# Side-chain swaps in a minibinder for a stage 0 sporulation protein A homolog

The target was a stage 0 sporulation protein A homolog from Eubacteriales, possibly a single domain of it.

Target sequence: MYKILIVEDDTTIANIIKEHLASWGMITRCVTDFGNVLSDFAGFSPHLVLIDISLPFYNGYHWCSEIRKISQVPIIFISSASDNMNIVMAINMGADDFIAKPFDLTVLVAKVQALLRRTYDFTYGTDVLEHKV

Starting minibinder sequence: MSVEEYREIMEELQEEMKDQMIEILEIIDELDGDYSEELARMVDLYFESRGYRFGPDDPEILERVVERMREIRERIREFLRELRRELRRQRRSQ

Predicted starting complex, target first:
Amino acid sequence: MYKILIVEDDTTIANIIKEHLASWGMITRCVTDFGNVLSDFAGFSPHLVLIDISLPFYNGYHWCSEIRKISQVPIIFISSASDNMNIVMAINMGADDFIAKPFDLTVLVAKVQALLRRTYDFTYGTDVLEHKV
Amino acid sequence: MSVEEYREIMEELQEEMKDQMIEILEIIDELDGDYSEELARMVDLYFESRGYRFGPDDPEILERVVERMREIRERIREFLRELRRELRRQRRSQ
């Protein structure tokens, strides 16, 4: 059962993501202290992190960089703008995927599931991975 | 080829594709025209290639992964060549 950390300061969006991922059988946690995302990361030990770029105190790129110092866990950025600068930053900071707001929850789940299968469950998604390669 | 050698190739391919994507994004900012559909496709290919870092250390799988990553690199490389040609064309039209 996969654990998803949600780093999103808009509580409406965070709760929508949390409830939708939970309906797919994932364990979810929303960060509440945006000055100390690493504490939640370490304490929750997630299999995947969803990070909004626009956050109070430090932006999502900062937290991606901090997480990358200690983990290679899959990270998906959520952005309110899909301009080229955000894409450049996502690529430079080592993100594993990117989704622009407003987003379709079906697309979000698909991206999360694909990354989880690719990362952790070679038996579960083996035919798809072997077919693609 | 060993797992270590395959992983080294994968890192080299990934670094090359990262550089190519950055240049693509820079060129598109200078061009007149709508490249949003093609850019979205290249971004998707780039993140597919990055996802292969998670795969198992199995030489048969890694060989196929490297083949796929080379295909992706060539797709990104070709789009970059097209953009470079278009940039030169637009600069001549100034």

Every structure and every verdict here came from computation, and no affinity was measured.

## 1. E48D+G55L

This variant was a poorer predicted binder than the starting design, which remained the baseline. Neither E48 in the binder's helix 2 nor G55 in the following loop had a steady contact. D48 grazed target R118 and L55 rested against target G125, while binder F47 gained target I91 but lost target F98. The added contacts did not explain the decline.

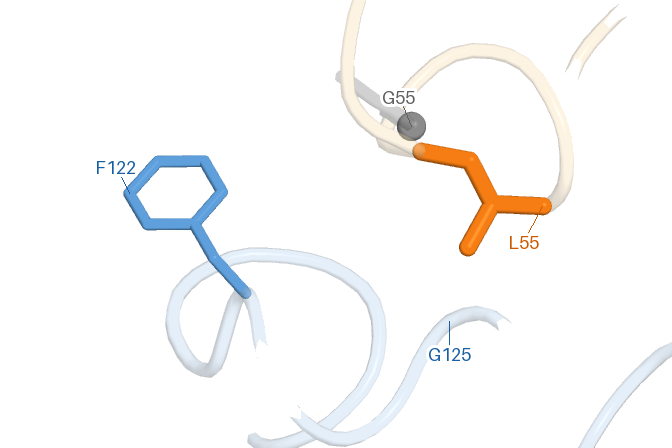
G55L near target F122 and G125, with the old side chain in gray, the new one in orange and target residues in blue. Each close-up shows one of several predicted models, with close polar atoms joined by dashes; the text goes by what most predictions agree on, which may be fewer bonds.

## 2. F47K+R53K

These two helix 2 swaps made a far poorer predicted binder. F47 had lain across target A95, D96, D97 and F98, while R53 had hydrogen-bonded to target Q72 and formed a salt bridge with target D96. The variant could not be placed reliably on the target, so its contacts were unknown. Losing a broad ring, losing arginine's several hydrogen-bond donors, or both could have been responsible.

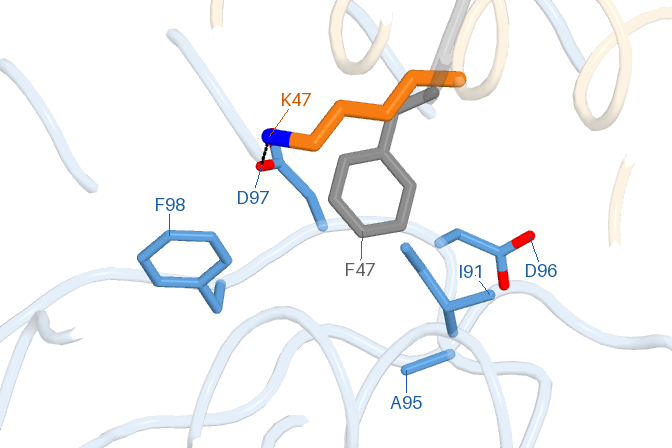
F47K with target I91, A95, D96, D97 and F98.

## 3. G55A+R64A

The pair gave a better predicted binder and became the baseline. Neither loop residue G55 nor R64 in helix 3 had engaged the target steadily. Now A55 sat against target F122 and A64 against target Y124, and binder Y52 also reached F122. Small methyl groups may have let this part of the binder settle against the two aromatic rings, though the credit could not be divided between the swaps.

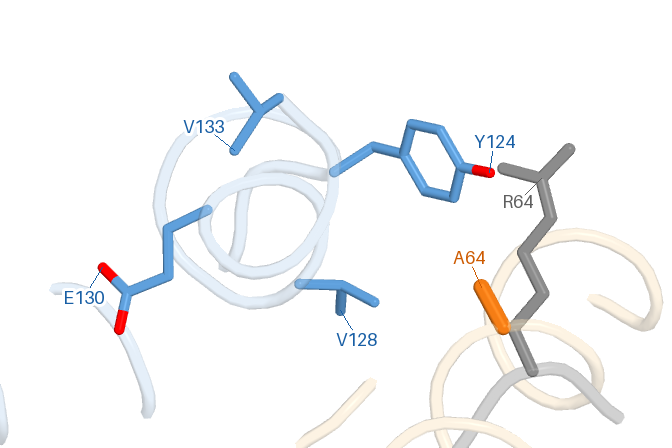
R64A with target Y124, V128, E130 and V133.

## 4. M21Y+L25T

The result was a poorer predicted binder than the new baseline. In helix 1, M21 had only brushed target I91, whereas Y21 spread over target I87, V88 and I91. T25 kept leucine's contacts with target N84 and V88 but fell short of I87. A shorter, more polar residue may have suited this largely hydrophobic patch less well, or the tyrosine may have crowded it.

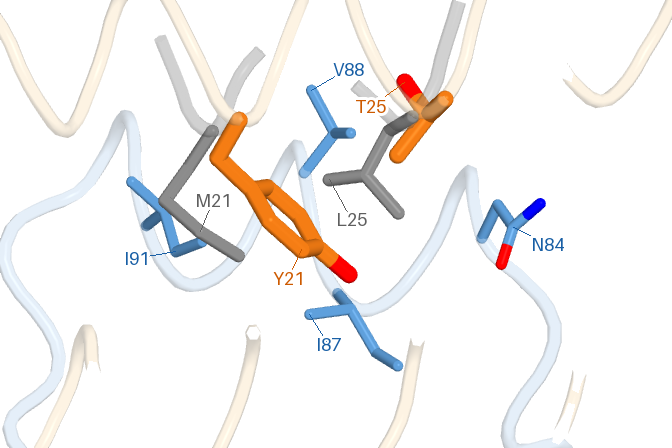
M21Y and L25T with target N84, I87, V88 and I91.

## 5. F47Y+R50K

With these swaps in helix 2, the design became a far poorer predicted binder. Y47 kept target D96, D97 and F98 but lost A95. R50 had hydrogen-bonded to the backbone of target G94 and A95 and formed a salt bridge with D96; K50 merely lay against G94 and A95. Lysine kept the charge, but probably could not reproduce the network of arginine's flat guanidinium group. A new salt bridge from binder D44 to target K111 did not rescue the variant.

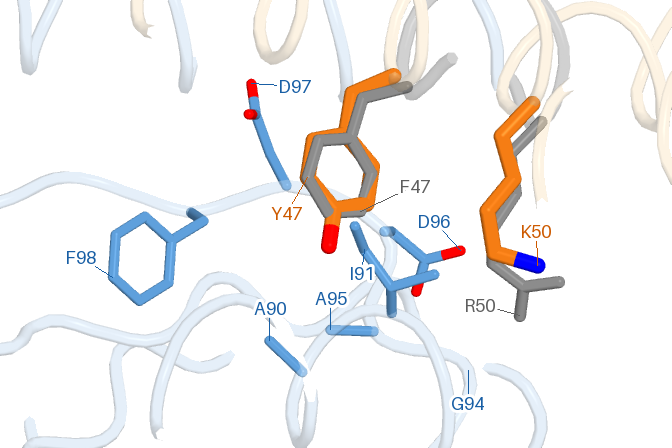
F47Y and R50K with target I91 and the stretch from G94 to F98.

## 6. Y46L+F54W

A poorer predicted binder came from this pair, also in helix 2. L46 still met target I91, as the tyrosine had. F54 had rested on target P74 and T119, while W54 lost P74, reached target Q72 and R118, and hydrogen-bonded to T119. The larger ring may have fitted awkwardly despite its new bond, or leucine may have covered I91 less well.

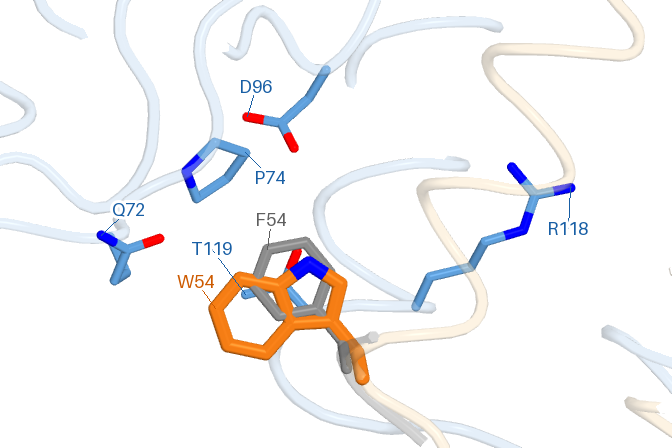
F54W with target Q72, P74, D96, R118 and T119.

## 7. R50L+A55Y

This variant was a far poorer predicted binder. Leucine has no side-chain hydrogen-bond donor or charge, and L50 retained only a faint touch on target A95. In the loop, Y55 exchanged alanine's contact with target F122 for target R118, Y124, G125 and V128. Binder R53 also lost its hydrogen bonds to target Q72, and binder Y52 left F122. The collapse of the polar network was a plausible cause, although the bulky tyrosine could have contributed.

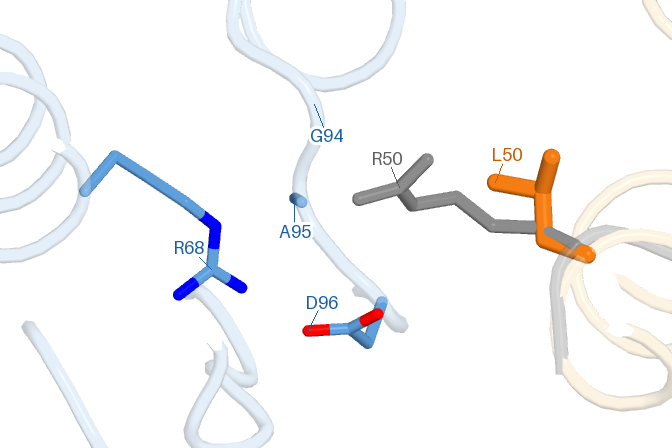
R50L with target R68, G94, A95 and D96.

## 8. P56R+E60R

Introducing two arginines produced a poorer predicted binder. R56 in the loop still touched target F122, as the proline had, and position 60 in helix 3 traded a marginal contact with target Y124 for one with target L129. Binder Y52 and A55, however, both lost F122. Proline restricts the backbone, so replacing it may have loosened the arrangement around that ring.

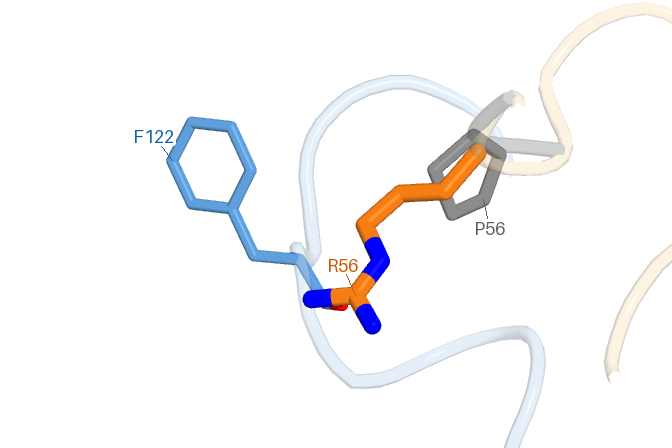
P56R beside target F122.

## 9. Y46E+Y52H

Replacing these two helix 2 tyrosines left a far poorer predicted binder. E46 hardly reached target I91, a nonpolar partner with little to offer a carboxylate. Y52 had leaned on target F122 and hydrogen-bonded to the backbone of target D127, whereas H52 held no lasting contact. Binder R50 also lost its hold on target G94. Either swap could have mattered, as both gave up aromatic contact with hydrophobic residues.

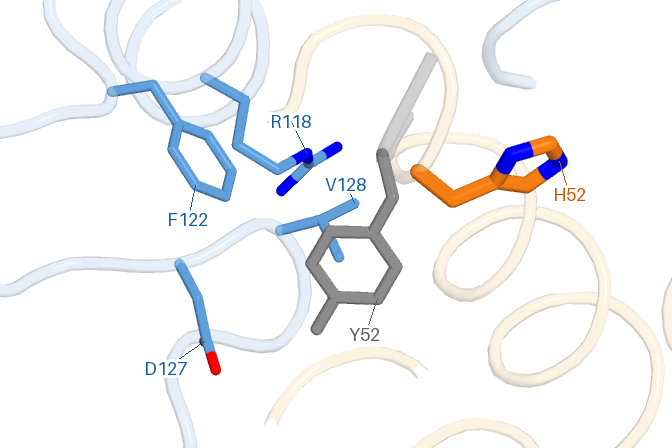
Y52H with target R118, F122, D127 and V128.

## 10. A55P+I61V

The variant came out as a poorer predicted binder. P55 in the loop kept alanine's contact with target F122, and V61 in helix 3 kept isoleucine's contact with target Y124 while adding F122. These contacts offered no clear reason for the loss. A second proline directly before binder P56 might have strained the loop.

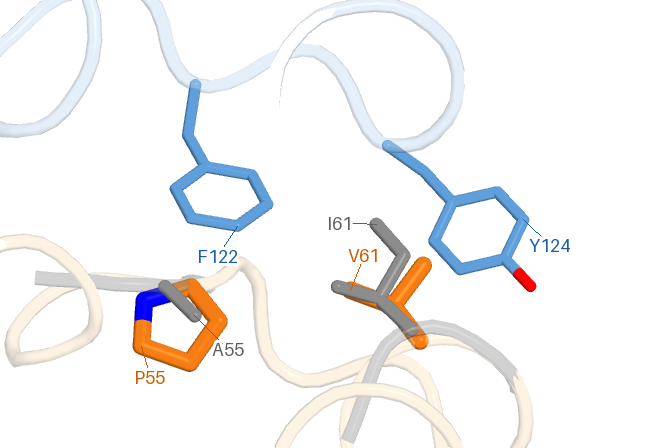
A55P and I61V with target F122 and Y124.

## 11. F47Y+A64R

This combination was a far poorer predicted binder. Y47 again lost target A95, and the restored R64 replaced alanine's contact with target Y124 by a salt bridge to target E130. Reversing one of the swaps from variant 3 may have cost something, but the large drop shared with variant 5 cast suspicion on the tyrosine.

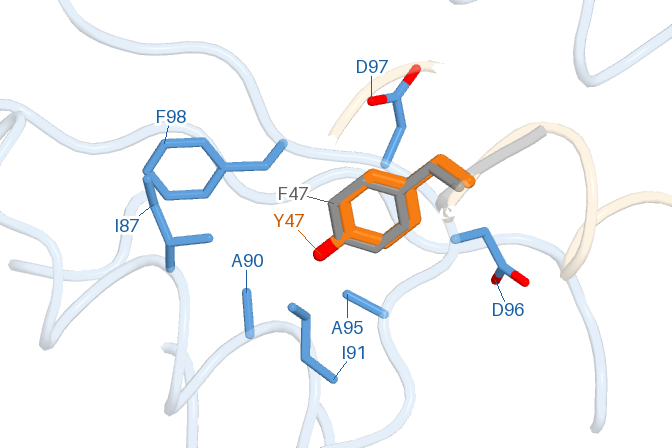
F47Y with target I87, A90, I91 and A95 through F98.

## 12. L25R+E60R

These swaps yielded a far poorer predicted binder. L25 had covered target N84, I87 and V88, but R25 retained only V88, and binder D29 nearby lost its hydrogen bond to N84. R60 skimmed target Y124 just as the glutamate had. The contacts pointed mainly to position 25, where a long charged side chain probably sat badly on the hydrophobic patch, though that swap was not tested alone.

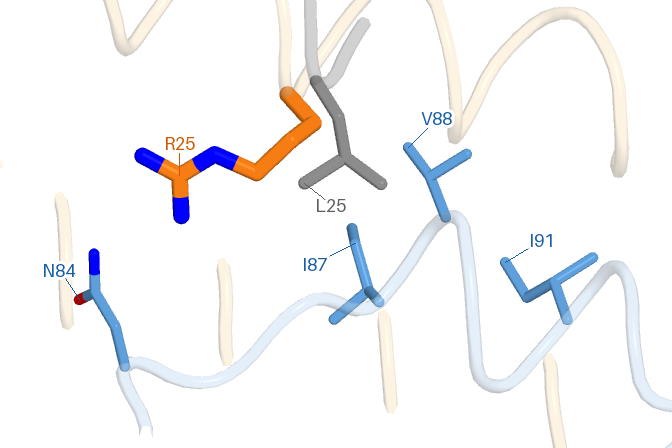
L25R with target N84, I87, V88 and I91.

## 13. K18Q+F47Y

The outcome was a far poorer predicted binder. In helix 1, K18 had lain against target I91 and N92; Q18 kept I91 and hydrogen-bonded to N92. Y47 once more lost target A95. Three variants containing F47Y had now fallen sharply, each with a different second swap. That suggested the site had little tolerance for an added hydroxyl, perhaps because it was cramped or offered no suitable polar partner.

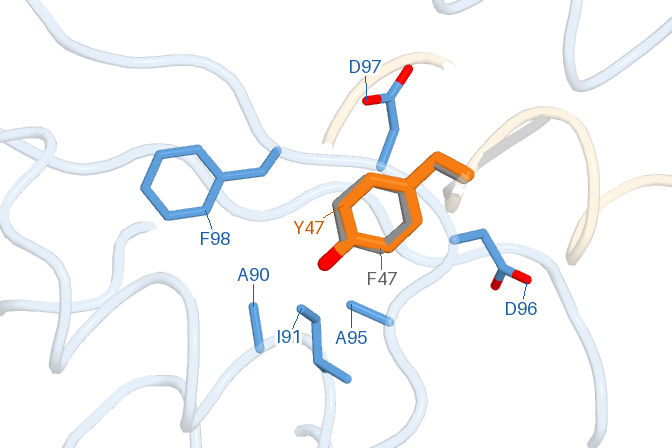
F47Y with target A90, I91 and A95 through F98.

## 14. V43L+G51S

This variant was a better predicted binder and became the baseline, keeping G55A+R64A. In helix 2, L43 contacted target I87 as the valine had, while S51 settled against target R118, which glycine had scarcely reached. Binder I22 gained target V88, and binder Y52 gained target V128. A salt bridge from binder D44 to target K111 also formed, but it had appeared in several poorer variants too. Fuller packing and greater helix propensity were plausible explanations, with neither swap isolated.

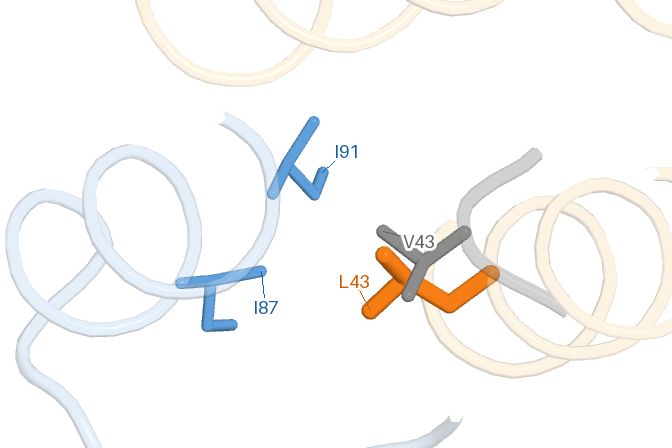
V43L with target I87 and I91.

## 15. S49G+F54L

The pair made an about equally good predicted binder, and the baseline stayed as it was. Position 49 in helix 2 had no steady contact as either serine or glycine. L54 kept target T119 but lost P74, and binder E67 gained a salt bridge with target K132. Position 54 apparently could accept a smaller hydrophobic side chain, at least in this combination.

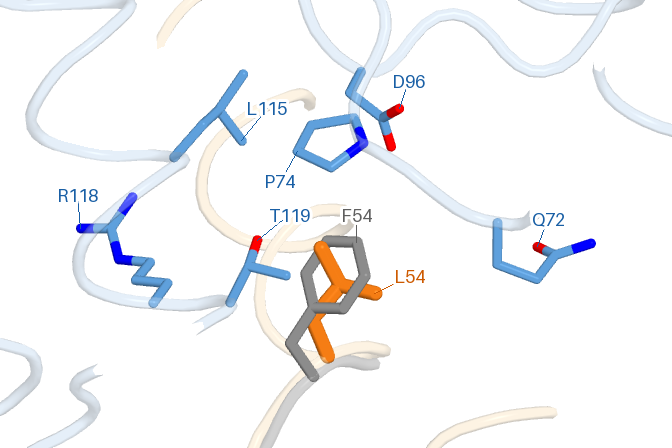
F54L with target Q72, P74, D96, L115, R118 and T119.

## 16. P56A+E67Q

Here the design became a poorer predicted binder. P56 had rested on target F122, whereas A56 only grazed F122 and Y124. In helix 3, Q67 lost glutamate's slight contact with target K132. Binder Y52 shifted from F122 to Y124, and binder F47 lost target A95. The resemblance to variant 8 supported the idea that proline helped organize the loop around F122.

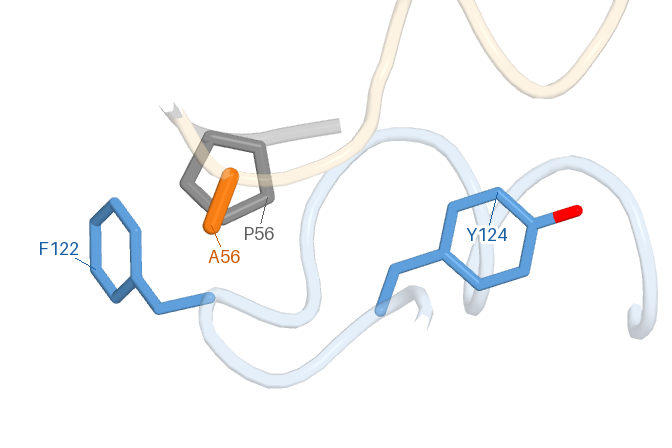
P56A with target F122 and Y124.

## 17. P59E+R81E

As a predicted binder, this variant was roughly level with the baseline and was not carried forward. Both positions lay in helix 3, and neither had a steady target contact before or after. Binder S51 gained a hydrogen bond to target R118 while binder V65 lost target F122. Their lack of direct contact probably explained why these positions tolerated added negative charge.

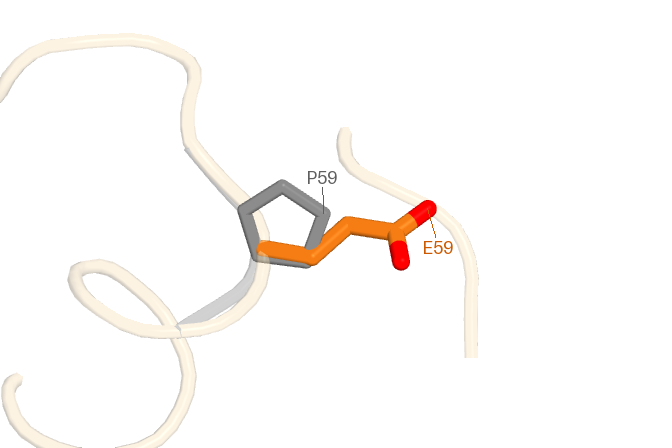
P59E, with no target residue near enough to be drawn.

## 18. L25F+R50K

These swaps gave a poorer predicted binder. F25 kept leucine's three target partners, N84, I87 and V88, but binder K18, I22 and D29 each lost a contact, suggesting that the ring displaced helix 1. K50 lay against target G94, A95 and D96 without arginine's backbone hydrogen bonds or salt bridge. The decline was smaller than in variant 5, consistent with F47Y having added to the damage there.

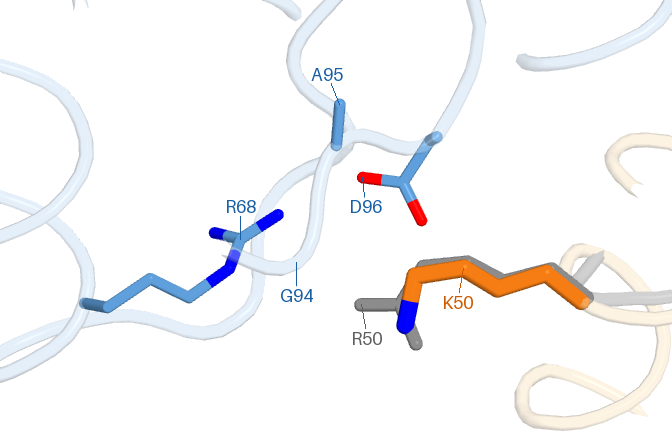
R50K with target R68, G94, A95 and D96.

## The best design and what the target wants

Variant 14 was the best design, carrying V43L+G51S+G55A+R64A. It was a far better predicted binder than the starting design, and its interface was modelled with confidence.

Final minibinder sequence: MSVEEYREIMEELQEEMKDQMIEILEIIDELDGDYSEELARMLDLYFESRSYRFAPDDPEILEAVVERMREIRERIREFLRELRRELRRQRRSQ

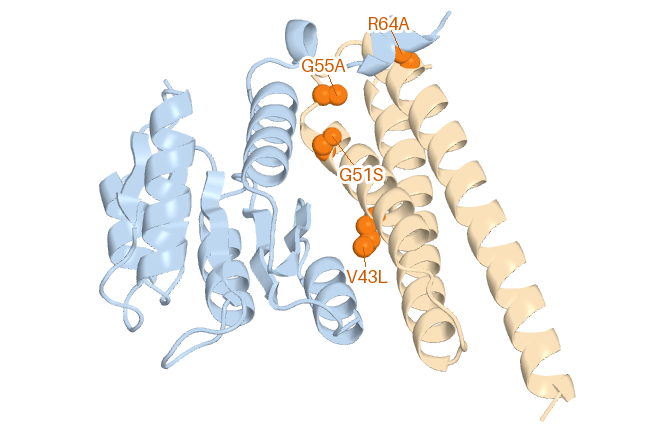
The whole final complex, with the target in pale blue, the binder in pale orange and the side chains that differ from the start as orange spheres.

Because swaps always came in pairs, the preferences at single positions remained inferences. At the center of the interface, the predictions favored binder F47 across target A95 through F98, R50 bonding to the backbone of target G94 and A95, and R53 bonding to target Q72. Both arginines formed salt bridges with target D96, despite lying near the like charge of target R68.

On the target helix bearing N84, I87, V88 and I91, the predictions favored mostly nonpolar cover from binder I22, L25, L43 and Y46, with D29 hydrogen-bonding to N84. Around target F122, they favored binder Y52, a small A55 and a rigid P56, supported by I61 and V65. The small binder residues S51 and A64 each arrived in an improved pair, and position 54 accepted phenylalanine or leucine against target T119.

The predictions argued against tyrosine or lysine at binder position 47, replacing either central arginine, charge at 25 or 46, bulk at 55, and removing P56. Extra contacts alone were an unreliable guide: the favored designs kept the central ring and arginine network and made modest changes around them.